A lone tryptophan on a strand distinguished this site on the ribonuclease P protein component of Candidatus Portnoybacteria. Nearby lay helical phenylalanines, strand valines and a scattering of lysines and arginines. The partner was a 63-residue minibinder with two helices and a short strand. All structures were modelled, so every binding effect described here is a prediction.

Target: MLARINRLSKQKDFEAVFKNGGWQQNKYLAVRFMQNGQLASRSAVVVSAKVTKKAVLRNKIRRQITETLAQSWSDIKKGQDLVWVAKNQIITLEPSAIRQVVQELLKRAKLYVR

Starting binder: ESLIEKLERLIEQNKAAAEVGKPGNFVIDGVKEDDEDYKELAPFFKRLYIEVNIMKILLKALQ

Predicted structure:
């Protein structure tokens, strides 16, 4: 689980990311991202009822994405705001595949420090 | 970048997130009313849905 300072929560920060930020996606997941002018990176993960009507499954998907981010947090560039949006087909993926999708998008977005 | 190309790009960049704001798709997952992250998320995504649909209407009118 990400620490409180690493959670993106303000409407204005979401507006900035979606207005000015970069983007990467595949058929499972989309990410919008931008530099935030601060030291700490922050993330939000959104899984809507369009993906599944079962709250338990939405929470499982959200946790899997968040855990992947947490496990590699020191490898992610500092000062980044990230907004992740799950797409419908993510429901078909096993947890290990969800981790691979997150890692793929981080790489394509050039968000790793190395 | 032309106006049409810009509208196409903005729609593509935001369409997955805009679907979150469609009526019936955004839900608060959690056990407590005081989850401030969800309070800020719903109005943002609802506005994004409207904005992307306006862009789609404009794009169609320009073509």
């Amino acid at each position: 689980m990400l620490a409180r300072i690493n959670r993106l929560s303000k409407q204005k920060d979401f507006e900035a990311v979606f207005k000015n930020g970069g983007w990467q996606q595949n058929k499972y997941l989309a990410v919008r991202f931008m530099q935030n002018g601060q030291l700490a990176s922050r993330s939000a993960v959104v899984v809507s009822a369009k993906v599944t009507k079962k709250a338990v499954l939405r929470n499982k998907i959200r946790r899997q994405i968040t855990e992947t981010l947490a496990q590699s947090w020191s490898d992610i560039k500092k000062g980044q705001d990230l907004v992740w949006v799950a797409k419908n087909q993510i429901i078909t993926l096993e947890p290990s595949a969800i981790r691979q999708v997150v890692q793929e998008l981080l790489k394509r977005a050039k968000l790793y420090v190395r | 970048e032309s106006l049409i190309e810009k509208l196409e790009r903005l729609i593509e960049q935001n369409k997955a997130a805009a679907e979150v704001g469609k009526p019936g798709n955004f839900v608060i997952d959690g056990v407590k009313e005081d989850d401030e992250d969800y309070k800020e998320l719903a109005p943002f995504f609802k506005r994004l849905y409207i904005e992307v649909n306006i862009m789609k209407i404009l794009l169609k009118a320009l073509q």

Each round altered the working design, the best binder so far, and was compared with it.

## Round 1: Positions 17, 20 and 44

For the binder carrying p.Ala17Asp + p.Val20Leu + p.Phe44Leu, predicted association was strongly disfavored. Ala17 had rested against target Phe18, Val20 against target Val46 and Ser48, and Phe44 across target Gln11, Phe14, Glu15 and Phe18. The variant could not be placed reliably. A carboxylate beside an aromatic ring may have been costly, but no replacement was tested alone.

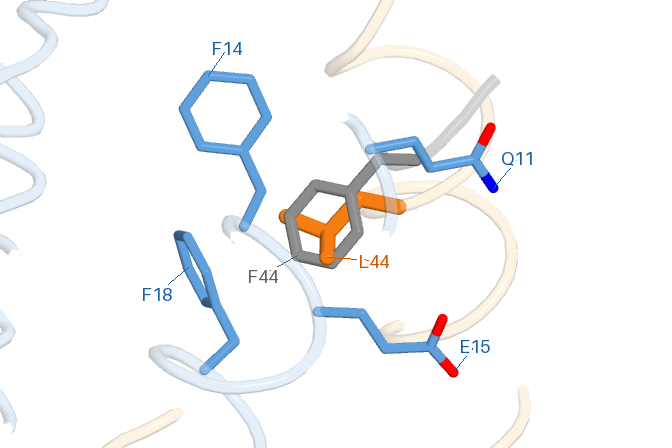
Replacement p.Phe44Leu near target Gln11, Phe14, Glu15 and Phe18, with the old side chain gray, the new one orange and target residues blue. Here and below, any dashes link polar atoms that lie close in one sampled model; a bond that most other predictions lack is treated as absent in the text.

## Round 2: Positions 25 and 27

The p.Asn25Lys + p.Val27Thr variant showed better predicted binding and became the working design. Lys25 kept the backbone hydrogen bond from Asn25 to target Ala49. Where Val27 had leaned on target Arg58, Thr27 hydrogen-bonded to it, touched target Asn59 and paired backbones with target Val47. Binder Phe26 also reached target Val46. Closer strand pairing may have outweighed the lost salt bridges to target Lys50 and Arg58.

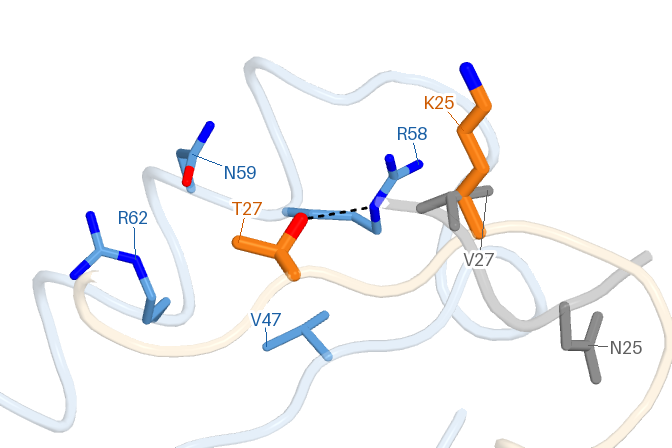
Replacements p.Val27Thr + p.Asn25Lys near target Val47, Arg58, Asn59 and Arg62, with the old binder overlaid on the new pose.

## Round 3: Position 45

The p.Phe45Glu replacement severely compromised predicted affinity. Phe45, on the second helix, had packed against target Phe14 and Val46, and the variant found no dependable pose. This nonpolar patch presumably offered a carboxylate nothing in exchange for its shed water.

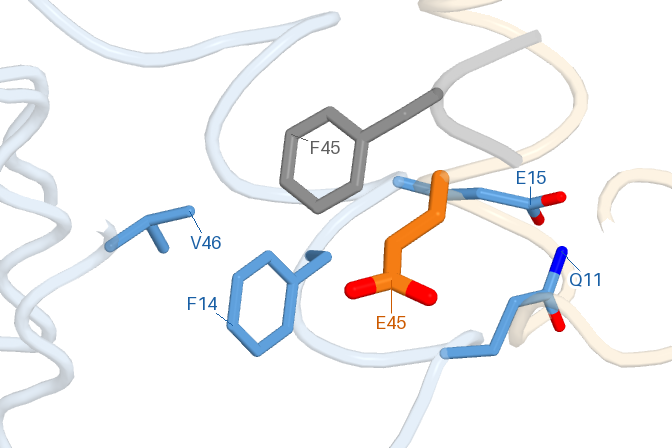
Replacement p.Phe45Glu, overlaid on the earlier pose, near target Phe14 and Val46.

## Round 4: Positions 37 and 47

Introducing p.Asp37Leu + p.Arg47His sharply decreased computed affinity. Asp37 had hydrogen-bonded to target Ser9 and formed a salt bridge with target Lys10, while Arg47 had paired with target Glu15. No credible complex emerged, perhaps because both ends of this charge complementarity were removed together.

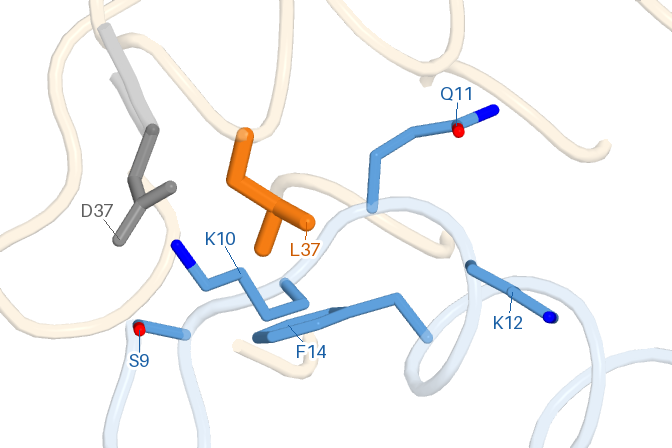
Replacement p.Asp37Leu, overlaid on the earlier pose, near target Ser9 and Lys10.

## Round 5: Positions 16, 25 and 47

With p.Ala16Ile + p.Lys25His + p.Arg47Asn, the model indicated a far worse binder. Ile16 met target Val85 and Lys87, as alanine had. His25, however, lost the backbone bond to target Ala49, and Asn47 lost the salt bridge to target Glu15. Binder Phe26 also left target Val46 and Ser48, suggesting a loosened strand.

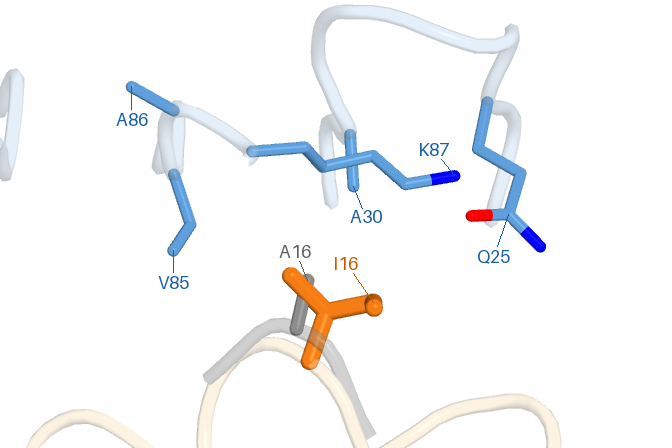
Replacement p.Ala16Ile near target Val85 and Lys87.

## Round 6: Position 23

For the binder carrying p.Pro23Ala, predicted association was favored, and the replacement was kept. At the end of the first helix, Pro23 had made a backbone hydrogen bond to target Lys50. Ala23 instead packed against target Ala49 and Lys50, and binder Glu19 regained its salt bridge to that lysine. Removing the rigid ring may have let the helix end settle.

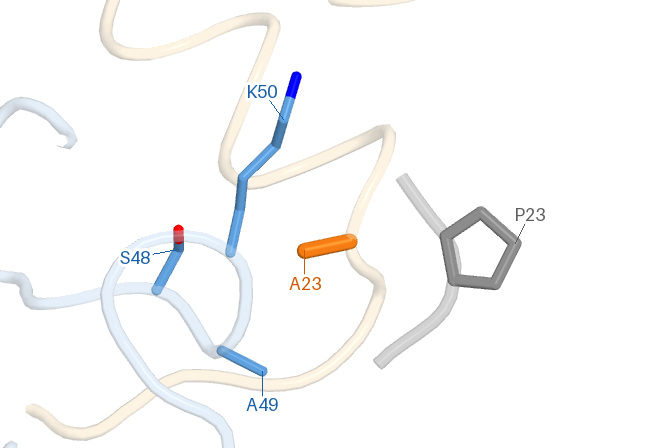
Replacement p.Pro23Ala near target Ser48, Ala49 and Lys50.

## Round 7: Positions 26 and 44

The p.Phe26Arg + p.Phe44Leu variant showed much poorer predicted binding. Leu44 retained the partners of Phe44, whereas Arg26 abandoned target Val46 and Ser48, and neighboring binder Ile28 lost target Phe14. The contacts pointed toward the missing strand aromatic, although a cost from the smaller leucine could not be excluded.

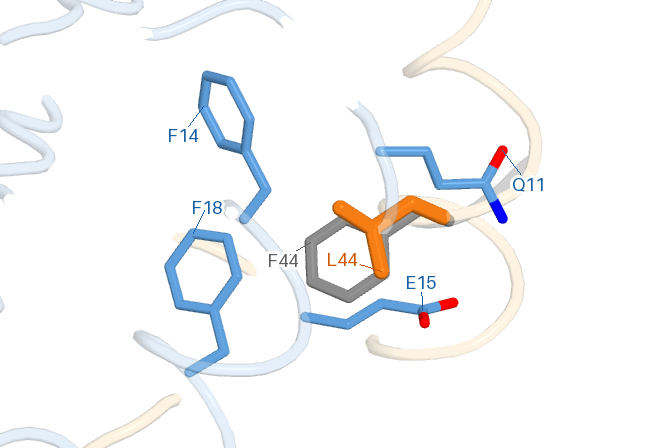
Replacement p.Phe44Leu near target Gln11, Phe14, Glu15 and Phe18.

## Round 8: Positions 13 and 58

The p.Gln13Glu + p.Leu58Arg pair spared predicted affinity without improving it, and was not adopted. Glu13 still lay against target Trp23 but exchanged a hydrogen bond to it for a salt bridge with target Arg32, plausibly an even trade. Binder position 58 made no lasting target contact in either form.

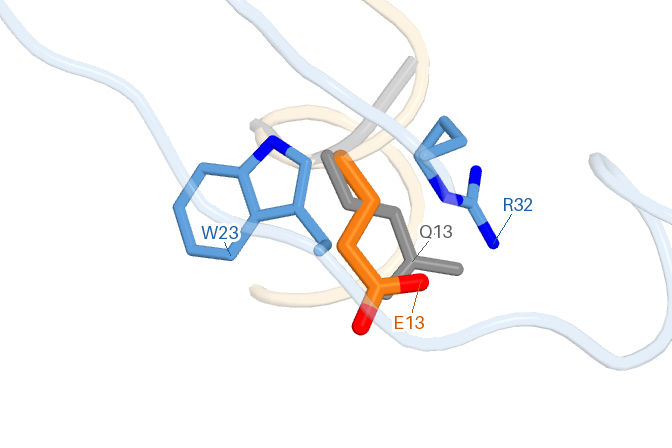
Replacement p.Gln13Glu near target Trp23 and Arg32.

## Round 9: Positions 37 and 41

Introducing p.Asp37Pro + p.Leu41Arg decreased computed affinity. Pro37 gave up the bonds from aspartate to target Ser9 and Lys10. Arg41 touched target Phe14, as leucine had, and added hydrogen bonds to target Gln11 and the backbone of Leu8 and Ser9. These apparently failed to repay the losses, which included binder Leu48 leaving target Phe18.

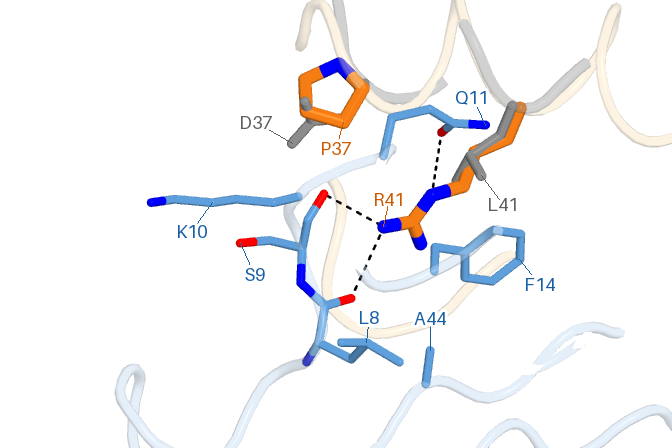
Replacements p.Leu41Arg + p.Asp37Pro near target Leu8, Ser9, Lys10, Gln11 and Phe14.

## Round 10: Positions 14 and 16

With p.Asn14Met + p.Ala16Ile, the prediction was for a much weaker binder. Asn14 had hydrogen-bonded to target Arg32, while Met14 packed on target Phe18 instead. Ile16 again added bulk without new partners. Either the lost polar bond or crowding by the branched side chain could have been responsible.

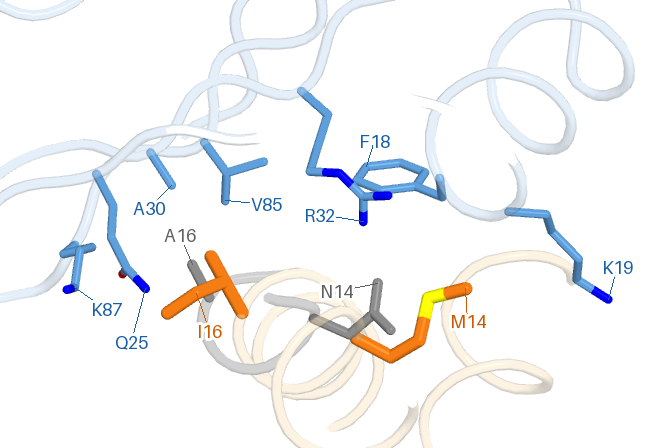
Replacements p.Ala16Ile + p.Asn14Met near target Phe18, Arg32, Val85 and Lys87.

## Round 11: Positions 13, 43 and 57

For the binder carrying p.Gln13Glu + p.Pro43Ala + p.Ile57Glu, predicted association was favored, and all three were carried forward. Glu13 again bridged to target Arg32, but that exchange had brought no gain in round 8. Binder positions 43 and 57 stayed clear of the target, leaving the improvement unexplained by contacts. Removing a proline may have steadied the second helix.

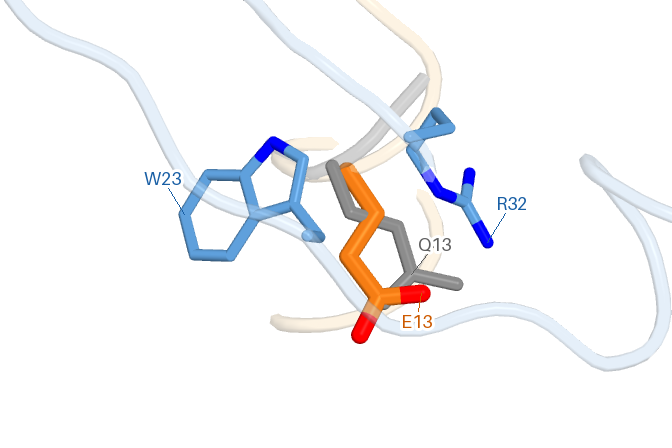
Replacement p.Gln13Glu near target Trp23 and Arg32.

## Round 12: Position 13

The p.Glu13Lys variant showed essentially unchanged predicted binding, so Glu13 stayed. Lysine lost the salt bridge but packed along target Trp23 and Arg32, with a backbone hydrogen bond to the latter. Tolerance of a charge reversal suggested that the salt bridge was dispensable.

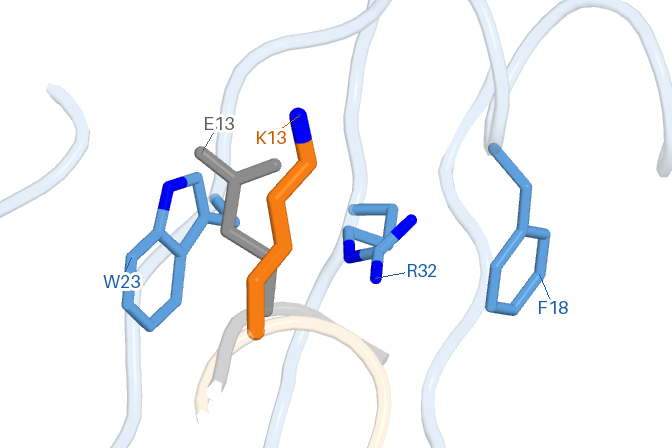
Replacement p.Glu13Lys near target Trp23 and Arg32.

## Round 13: Positions 26 and 28

The p.Phe26Ser + p.Ile28His pair badly compromised predicted affinity. Phe26 had covered target Val46 and Ser48, and Ile28 target Phe14 and Val46. With both made polar, no convincing pose remained, consistent with a need for a hydrophobic face on the binder strand.

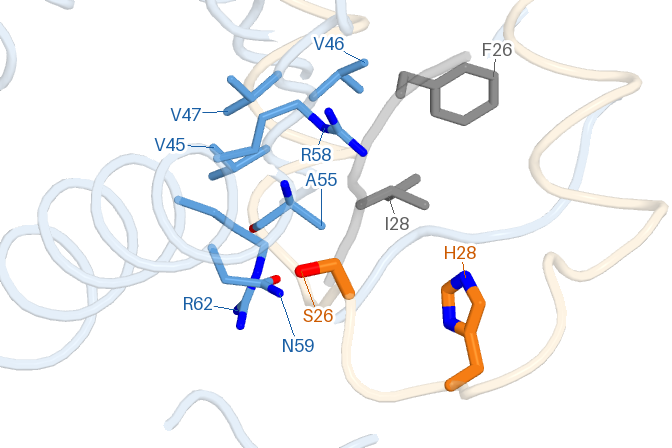
Replacements p.Ile28His + p.Phe26Ser, overlaid on the earlier pose, near target Val45, Val46 and Val47.

## Round 14: Positions 17, 25 and 27

Introducing p.Ala17Gly + p.Lys25Asn + p.Thr27Val left computed affinity about the same, and none was retained. Gly17 only grazed target Phe18, on which alanine had packed. Val27 traded the hydrogen bond to target Arg58 for broader packing. The backbone bonds to target Val47 and Ala49 survived the reversal of round 2, implying that pairing now mattered more than these particular side chains.

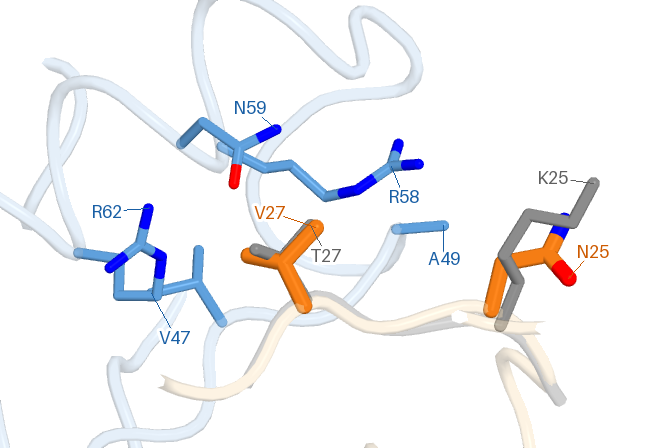
Replacements p.Thr27Val + p.Lys25Asn near target Val47, Ala49, Arg58 and Arg62.

## Round 15: Positions 37 and 44

With p.Asp37Gln + p.Phe44Ser, the model indicated a worse binder. Gln37 still hydrogen-bonded to target Ser9 but lost the salt bridge to target Lys10. Ser44 bonded to target Gln11 and Glu15 while losing contact with target Phe14 and Phe18. The new hydrogen bonds seemed poor substitutes for an ion pair and aromatic packing.

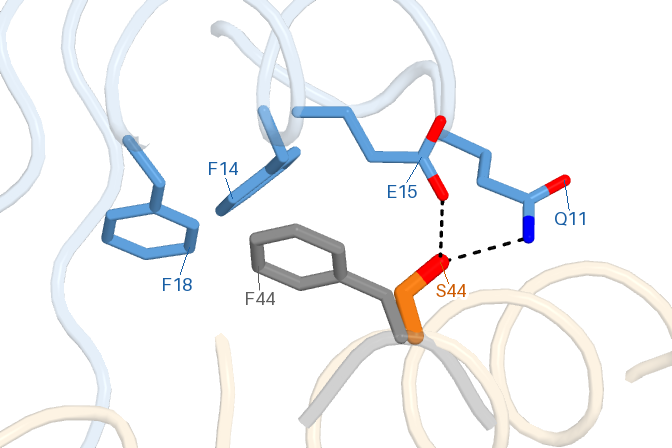
Replacement p.Phe44Ser near target Gln11, Phe14, Glu15 and Phe18.

## Round 16: Position 25

For the binder carrying p.Lys25Arg, predicted association was on par with the working design, which kept its lysine. Arg25 preserved the backbone bond to target Ala49, and the approach of its positive charge to target Arg58 carried no evident penalty.

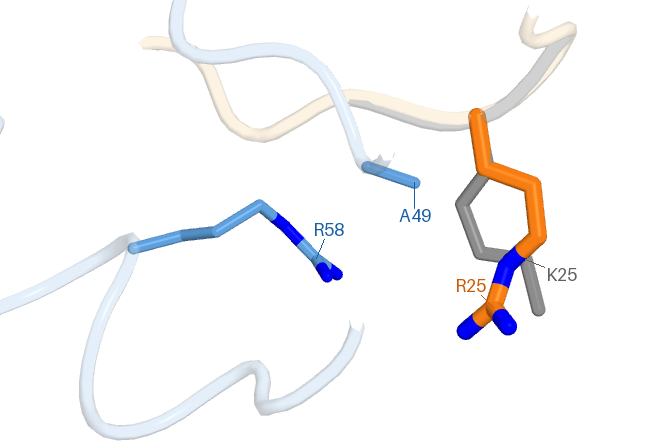
Replacement p.Lys25Arg near target Ala49 and Arg58.

## Round 17: Positions 13 and 40

The p.Glu13Arg + p.Glu40Asp variant showed comparable predicted binding and was set aside. Arg13 packed on target Trp23 and Arg32, with like charges now adjacent in place of the salt bridge. Asp40 touched target Gln11, as glutamate had. Preserved packing may have sufficed at both positions.

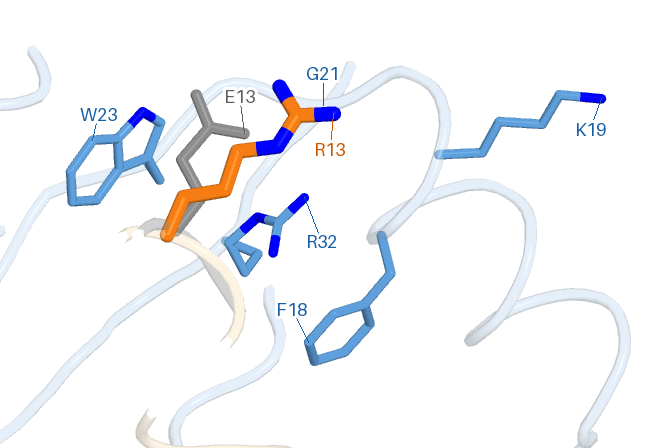
Replacement p.Glu13Arg near target Trp23 and Arg32.

## Round 18: Positions 13 and 45

The p.Glu13Met + p.Phe45Gly pair compromised predicted affinity. Met13 kept contact with target Trp23 but lost the salt bridge, while Gly45 relinquished target Phe14 and Val46. Given the earlier tolerance at position 13, removal of the ring was the likelier cause.

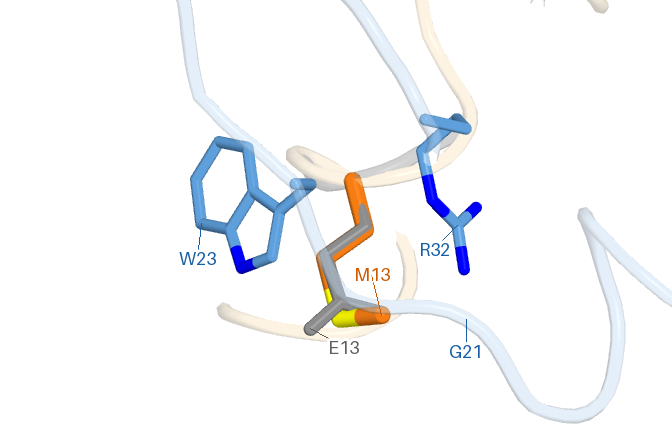
Replacements p.Glu13Met near target Trp23 and Arg32.

## What the target favored

The best design came from round 11 and carried p.Gln13Glu + p.Pro23Ala + p.Asn25Lys + p.Val27Thr + p.Pro43Ala + p.Ile57Glu. Its interface was modelled with confidence, and its predicted binding far exceeded that of the starting binder.

Final binder: ESLIEKLERLIEENKAAAEVGKAGKFTIDGVKEDDEDYKELAAFFKRLYIEVNIMKELLKALQ

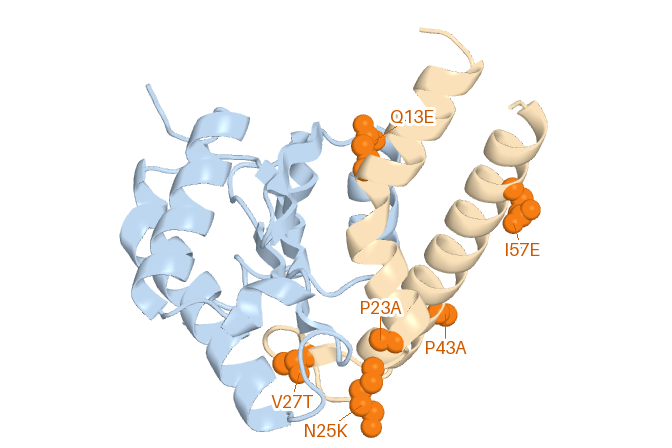
The final complex, with the target pale blue, the binder pale orange and side chains differing from the start as orange spheres.

The predictions favored hydrophobic cover over target Phe14, Phe18 and Val46, supplied by binder Phe26, Ile28, Leu41, Phe44 and Phe45. Only Phe45 was tested alone, but every variant that made one of these polar fared worse. Beside this patch, they favored backbone pairing from binder positions 25 and 27 to target Ala49 and Val47, with lysine, arginine or asparagine accepted at 25 and threonine or valine at 27. Alanine was preferred to proline at 23.

At the rim, combined replacements more tentatively supported Asp37 facing target Ser9 and Lys10, Asn14 facing target Arg32, and small residues at 16 and 17. Position 13, against the conspicuous target Trp23, accepted long polar side chains of either charge. The predictions argued chiefly against placing charge on the hydrophobic patch, stripping away its aromatic cover or loosening the paired strand.